Substitutions in a minibinder against an actinomycete ASCH domain protein

The target, an ASCH domain-containing protein from Actinomycetes: MQDLSDTPSGRELNTRKPYLRLISEGTKTVDVRVGSPGVRTIAAGQDLTFVAGTQSVRTRVKRVSEYASFEAMLDREESHAIGGSLCSSRGQLLAVIRSIFPADQERLGVLAIEIERI

The starting binder, 67 residues long: GLSPEEEEDFLEMIAQAARNVKVQAKEYGKKTAIKNLRDFLEVVFKMFGGNTEDEEELFEFLLRILL

The predicted pose of the binder on its target:
């Protein structure tokens, strides 16, 4: 079972294959995380590799934006950039995000990490 | 059918949703948690090609966790 937490040095983030596919296709350009200490070390200009099983996609961080809640983040970020074709509505995207992250972790802060494939 | 890796991803996403439904009920209220569960299951079943009968059965099962 893969953990979504950061790996040490080397700037890797675990994800799941459906989300990795969206990153690989270039449709998902924003990755959403809660503001745990490890994730907060991610900064613009850094390389960031997303990993799902044996597959990976190398990216570079373009910016990191912080929001007080998932809803506040979705007011400012384009839903298609986060969920691509997997989610047909803001509500479905919000439900997916809330299912990935325990609801009580939202108060750590919500980070929108904009990435581009390299 | 699903590959072994796809099946593992599916089951883990369902298990995570099941763990989160009670937490969501506490944080967002029961009505919102049920709606989020419904919406999430719709997305997951579309990701993995599931049918609506299996989706509805799983939704009913997971609702019992809230009760």
């Amino acid at each position: 079972m893969q953990d979504l937490s950061d790996t040490p040095s080397g700037r890797e983030l675990n994800t799941r294959k459906p989300y990795l596919r969206l990153i690989s296709e270039g449709t998902k350009t924003v990755d959403v995380r809660v503001g745990s200490p490890g994730v907060r070390t991610i900064a613009a200009g850094q390389d960031l590799t997303f990993v799902a099983g044996t597959q990976s996609v190398r990216t570079r961080v373009k910016r990191v934006s912080e929001y007080a809640s998932f809803e506040a983040m979705l007011d400012r970020e384009e839903s298609h950039a986060i969920g691509g074709s997997l989610c047909s509505s803001r509500g479905q995207l919000l439900a997916v995000i809330r299912s990935i992250f325990p609801a009580d972790q939202e108060r750590l802060g919500v980070l929108a990490i904009e990435i581009e494939r390299i | 059918g699903l590959s072994p890796e796809e099946e593992e991803d599916f089951l883990e996403m369902i298990a995570q949703a099941a763990r989160n439904v009670k937490v969501q009920a506490k944080e967002y209220g029961k009505k919102t948690a049920i709606k989020n569960l419904r919406d999430f299951l719709e997305v997951v079943f579309k990701m993995f090609g599931g049918n609506t009968e299996d989706e509805e059965e799983l939704f009913e099962f997971l609702l019992r966790i809230l009760l």

Two binder helices form the interface. Helix 1 runs from target Arg16 and Lys17 to the stretch between Arg98 and Glu106. Helix 2 lies against target Gln92, Ala95, Val96 and Ser99, reaching Pro18, Tyr19, Leu86 and Cys87. Every structure and effect on binding here is computed rather than measured. Substitutions are always in the binder, and each variant is compared with the parent, the best design so far.

1. Q24L and F48N. Gln24 hydrogen-bonds to the backbone of target Arg98, while Phe48 grazes target Pro18. The pair is predicted to be deleterious. Leu24 still rests on Arg98 but cannot donate a hydrogen bond, Asn48 makes no lasting contact, and binder Gln16 lets go of target Ile100. The lost backbone bonds may explain the drop.

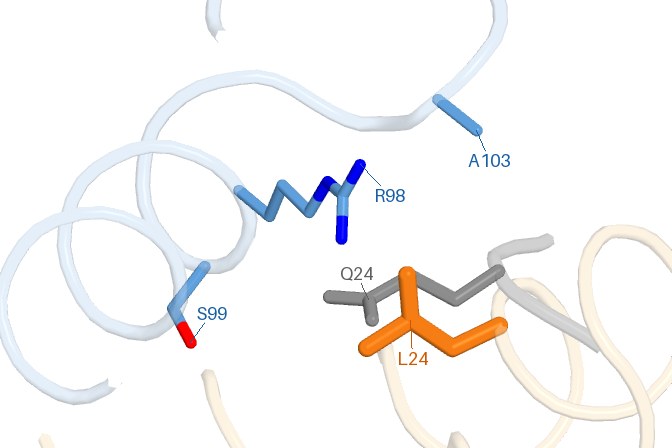
Q24L near target Arg98, Ser99 and Ala103, with the old side chain gray, the new one orange and target residues blue. Dashes in these pictures mark polar contacts in a single prediction; the description keeps to bonds found in a majority of the models.

2. E5D and Y28D. Glu5 forms a salt bridge with target Lys17; Tyr28 lies on target Arg98 and Ala103 and hydrogen-bonds to Glu106. Predicted affinity falls sharply. No reliable binding mode emerges, but replacing the ring with a short acid near Glu106 is a plausible cause.

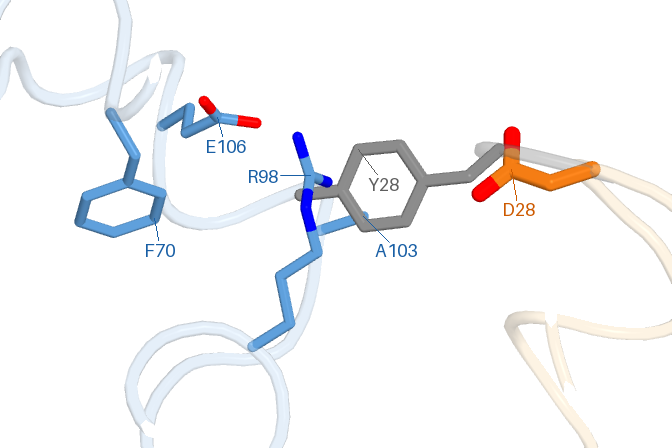
Y28D with target Phe70, Arg98, Ala103 and Glu106.

3. V23K and F40H. Val23 touches target Ala103, and Phe40 covers target Val96 and Ser99. Computed binding goes down. Lys23 only skims the surface, while His40 keeps both partners and adds a hydrogen bond to Ser99. That bond may not repay putting a polar ring against valine.

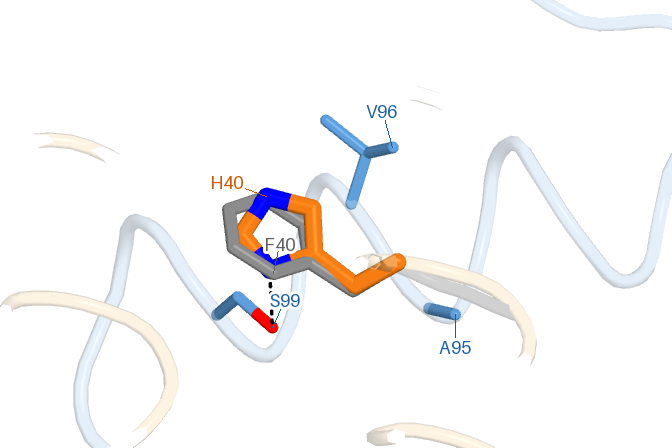
F40H against target Ala95, Val96 and Ser99.

4. Q24E and Y28E. Both original residues lean on target Arg98, with Gln24 bonded to its backbone. The change is predicted to impair binding severely, and the binder cannot be placed with confidence. Despite the nearby arginine, acids seem poor replacements for an amide donor and an aromatic ring.

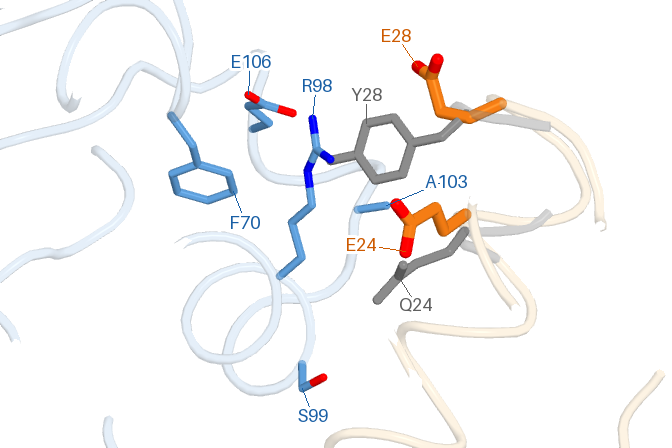
Y28E and Q24E overlaid on the parent's pose, with target Phe70, Arg98, Ser99, Ala103 and Glu106.

5. E8K and D39A. Glu8 has no stable target partner, and Asp39 sits against target Gln92. Predicted affinity falls. Lys8 also stays clear, Ala39 just brushes target Ala95, and binder Glu42 loses its hydrogen bond to Gln92. Alanine may be too small to cover this patch.

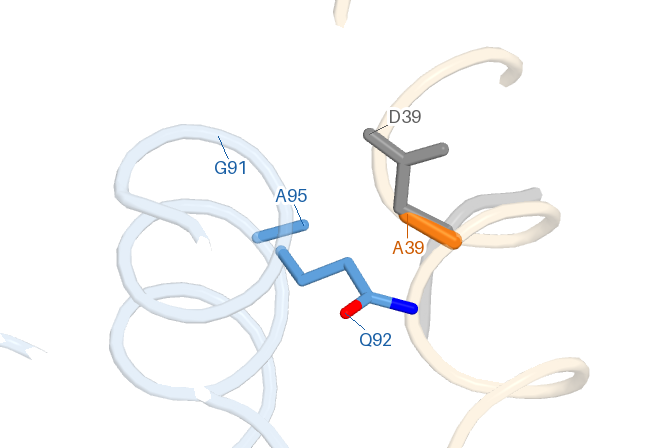
D39A beside target Gly91, Gln92 and Ala95.

6. E27Q and D39R. Glu27 rests on target Ala103 and Asp104, and Asp39 on Gln92. Together these are predicted to be deleterious. Arg39 spreads over target Gly91, Gln92 and Ala95, but Gln27 keeps only Ala103, and binder Gln16 and Val23 lose packing. Weaker helix 1 contacts may outweigh the added coverage.

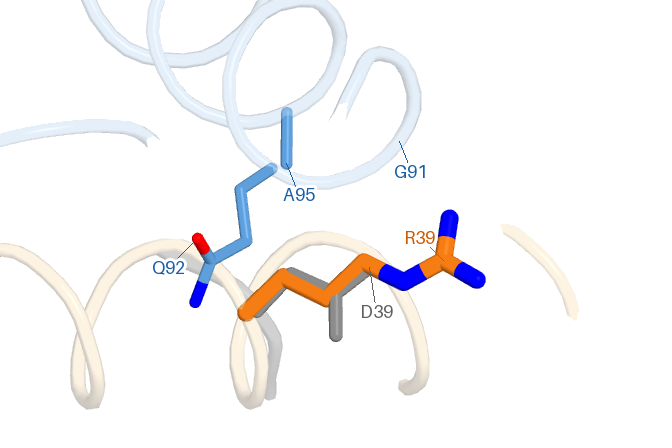
D39R beside target Gly91, Gln92 and Ala95.

7. M13Q and N36E. Met13 lies along target Arg16, and Asn36 on target Ala95. Computed binding declines. Both contacts survive, and Glu36 gains a salt bridge with target Arg98, while binder Gln16 trades target Ile100 for Arg16 and Ser99. Glutamine may cover the arginine's hydrocarbon stem less well than methionine.

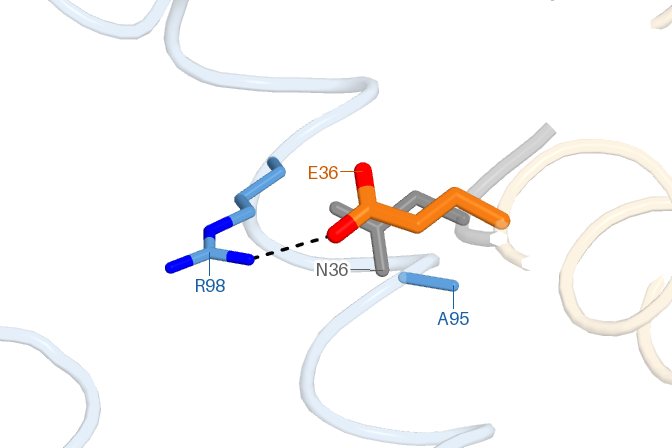
N36E with target Ala95 and Arg98.

8. Y28F and F40T. Tyr28 offers its hydroxyl to target Glu106, and Phe40 its ring to target Val96 and Ser99. Predicted affinity drops steeply, leaving no trustworthy pose to inspect. Threonine probably cannot fill the ring's space, and the missing hydroxyl may add to the cost.

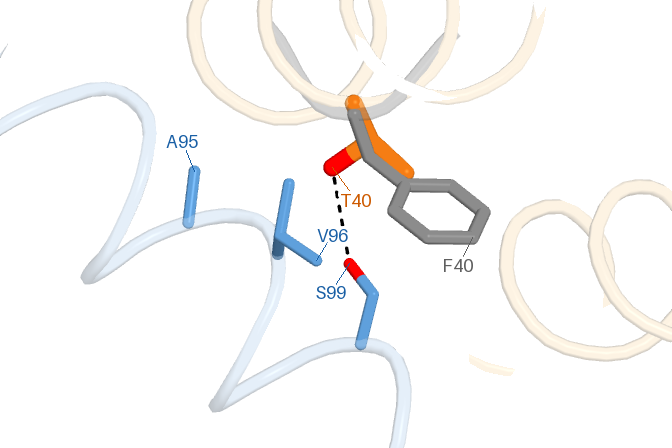
F40T with target Ala95, Val96 and Ser99.

9. N20A and V23K. Asn20 hydrogen-bonds to the backbone of target Ser99, and Val23 touches Ala103. The result is predicted to be neutral. Ala20 nestles against Ser99, Lys23 grazes target Pro102, and binder Gln16 finds new hydrogen bonds to target Arg16 and Ser99, perhaps compensating for bonds lost to Ile100 and Glu106. Since Lys23 is tolerated here, F40H becomes the likelier liability in variant 3.

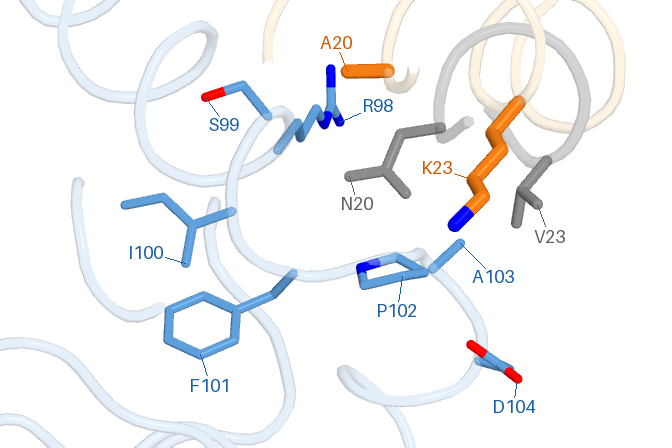
N20A and V23K along target Arg98 through Asp104.

10. E5K and V43E. Glu5 pairs with target Lys17, while Val43 sits among target Cys87, Gln92 and Val96. This is predicted to be strongly deleterious, and the pose becomes uncertain. Burying a carboxylate in a largely nonpolar site is likely costly, and Lys5 could also repel Lys17.

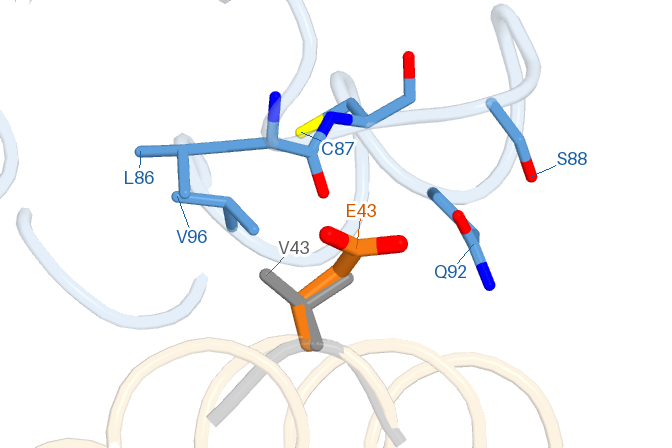
V43E overlaid on the parent's pose, with target Leu86, Cys87, Ser88, Gln92 and Val96.

11. N20M and Y28F. The original residues hydrogen-bond to the target's Ser99 backbone and Glu106, respectively. Computed binding goes down. Met20 contacts Ser99 and Pro102, and Phe28 stays on Arg98 and Ala103, but both bonds are gone, which may explain the decline. The milder loss suggests that F40T contributes substantially in variant 8.

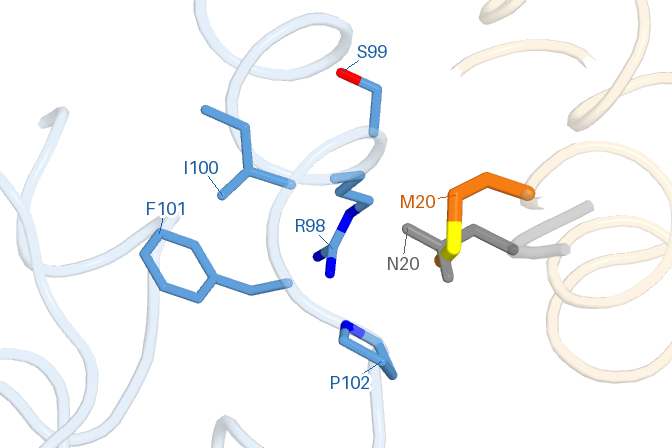
N20M beside target Arg98 through Pro102.

12. T32E and D39L. Thr32 hardly reaches target Arg98, and Asp39 lies on target Gln92. Predicted affinity rises greatly, and this variant becomes the parent. Glu32 forms a salt bridge with Arg98, Leu39 covers Gly91 and Gln92, and binder Gln16 and Asn20 gain hydrogen bonds to target Arg16 and the Ile100 backbone. Charge pairing and nonpolar coverage could both help; their shares are unknown.

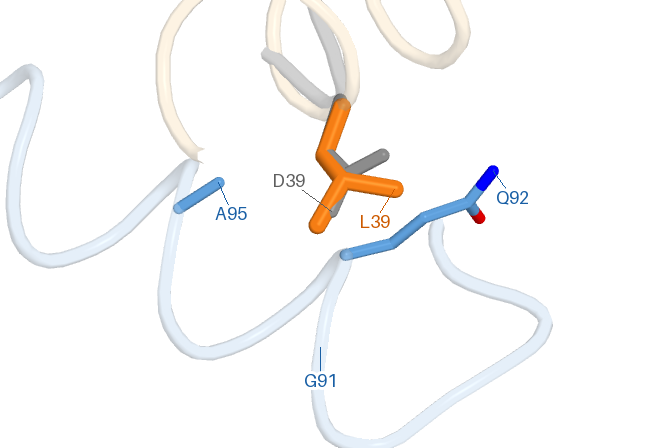
D39L against target Gly91, Gln92 and Ala95.

13. Q24E and E27R. Gln24 bonds to the backbone of target Arg98, and in this parent Glu27 also forms a salt bridge with target Arg107. The pair is predicted to impair binding. Glu24 touches Arg98 without the bond, and Arg27 puts positive charge near Arg107. Either could account for the loss.

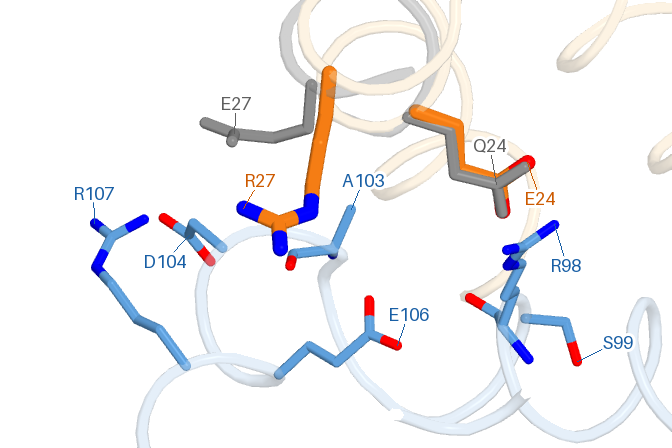
E27R and Q24E with target Arg98, Ser99, Ala103, Asp104, Glu106 and Arg107.

14. E27D and K46S. Glu27 contacts target Ala103, Asp104 and Arg107, while Lys46 lightly touches target Ser88 and Gln92. Computed binding falls a long way. Asp27 retains only Ala103, Ser46 has no regular partner, and binder Gln16 and Asn20 lose their bonds to the target's Ile100 backbone. Aspartate has the charge for Arg107 but apparently lacks the reach.

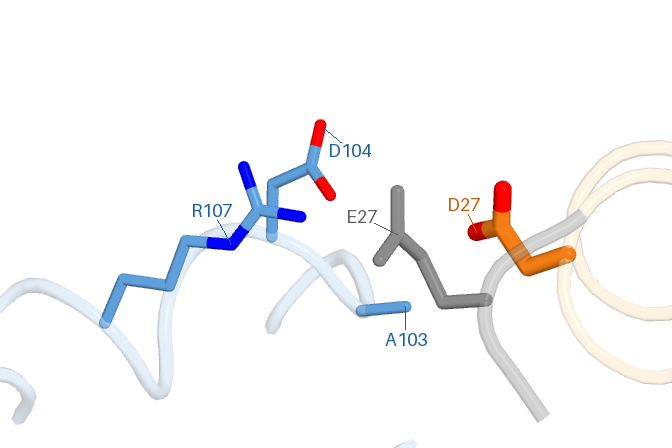
E27D with target Ala103, Asp104 and Arg107.

15. E27Q and E42D. Glu27 pairs with target Arg107, and Glu42 hydrogen-bonds to target Gln92. A large fall in affinity is predicted. Gln27 bonds to the Ala103 backbone but gives up the salt bridge, and Asp42 scarcely reaches Gln92. Charge at 27 and length at 42 may both matter.

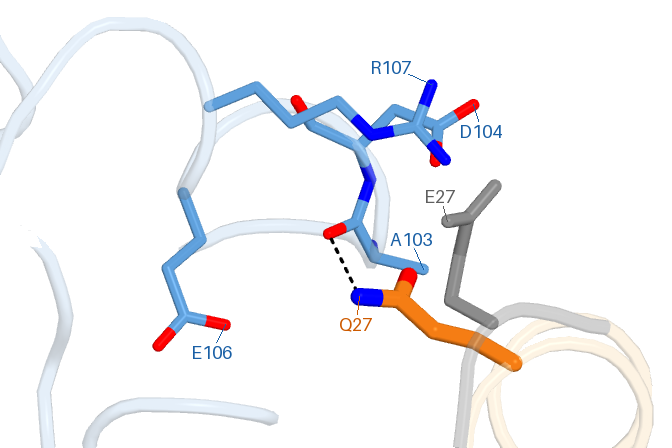
E27Q with target Ala103, Asp104, Glu106 and Arg107.

16. M13N and A17V. Met13 rests on target Arg16, and binder Ala17 grazes target Ser99. These are predicted to be highly deleterious. Asn13 loses steady contact, Val17 adds none, and binder Asn20 releases target Ile100 and Pro102. As in variant 7, a polar amide may be a poor stand-in for methionine, though valine's bulk could also disturb the helix.

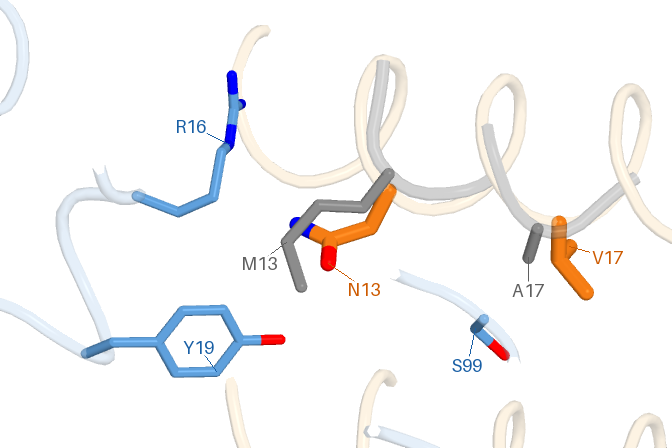
M13N and A17V near target Arg16, Tyr19 and Ser99.

17. E12M and Y28I. Glu12 makes a salt bridge with target Arg16, and Tyr28 engages target Arg98, Ala103 and Glu106. Computed binding goes down sharply. Met12 only brushes Arg16, Ile28 has no lasting target contact, and binder Gln16 and Asn20 lose hydrogen bonds. Hydrophobicity alone seems unable to replace the charge or the ring.

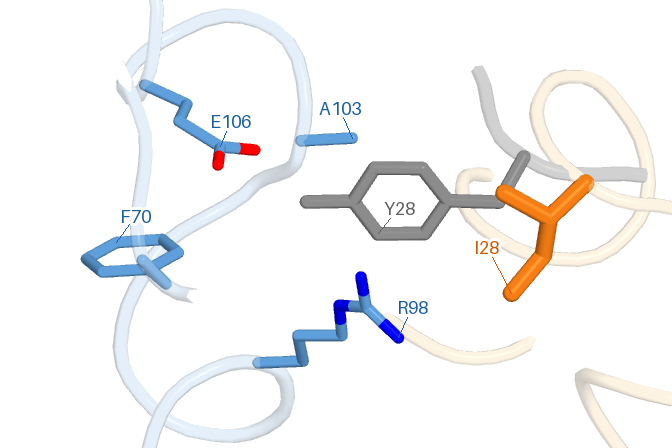
Y28I with target Phe70, Arg98, Ala103 and Glu106.

18. E5K and V23L. Glu5 pairs with target Lys17, and Val23 now touches target Ala103 and Asp104. Predicted affinity is essentially unchanged. Leu23 shifts to target Pro102, and Lys5 sits near the like charge of Lys17. That salt bridge therefore looks dispensable, pointing to V43E as the main problem in variant 10.

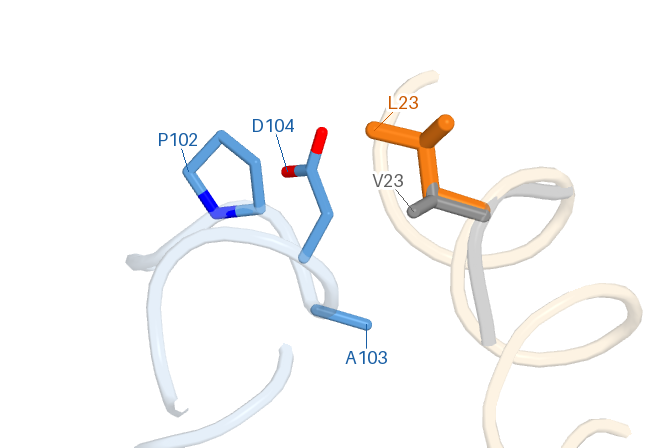
V23L with target Pro102, Ala103 and Asp104.

19. V23S and E42Q. Val23 lies on target Ala103 and Asp104, and Glu42 bonds to target Gln92. The pair is predicted to improve binding and is kept. Ser23 hydrogen-bonds to the Ala103 backbone and Gln42 preserves the Gln92 bond, although binder Asn20 loses its bond to target Ile100. The new backbone bond may help, as may removing an acid without shortening the side chain.

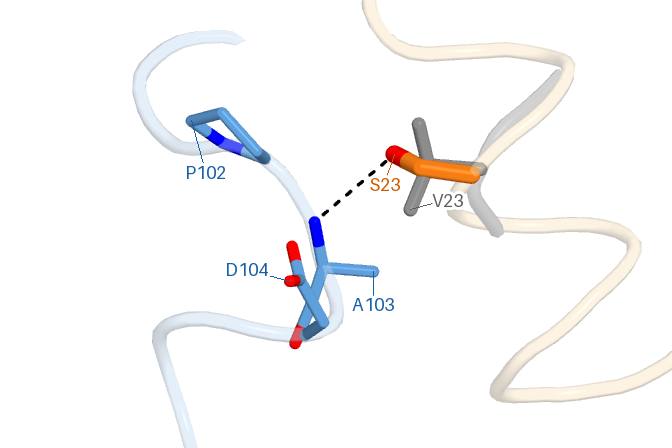
V23S with target Pro102, Ala103 and Asp104.

The best design is variant 19, which carries V23S, T32E, D39L and E42Q. Its modelled interface is confident, and its predicted binding is far better than the starting binder's.

Its sequence: GLSPEEEEDFLEMIAQAARNVKSQAKEYGKKEAIKNLRLFLQVVFKMFGGNTEDEEELFEFLLRILL

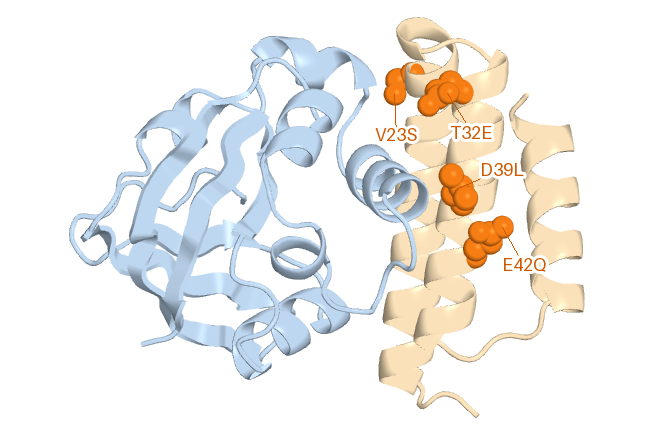
The final complex, with the target pale blue, the binder pale orange and side chains that differ from the start as orange spheres.

So what does this target want? Substitutions come in pairs, so individual preferences are inferences. The predictions favor a nonpolar center on the binder: Phe40 over target Val96 and Ser99, Val43 among Cys87, Gln92 and Val96, and Leu39 over Gly91 and Gln92. Binder Tyr28 supplies both a ring for target Arg98 and Ala103 and a hydroxyl for Glu106, while Met13 covers target Arg16.

Around these, they favor glutamates at binder positions 12, 27 and 32, facing target Arg16, Arg107 and Arg98. Binder Gln16, Asn20, Ser23 and Gln24 hydrogen-bond to the target backbone between Arg98 and Ala103, and position 42 suits a polar side chain long enough to reach target Gln92. Positions 5 and 23 appear the most forgiving.

The predictions argue against charge at 43, small or polar residues at 40, replacing Tyr28 or Gln24, polar amides at 13, and shortening Glu27 or taking away its negative charge. An extra salt bridge or hydrogen bond does not guarantee higher predicted affinity, especially when existing contacts loosen.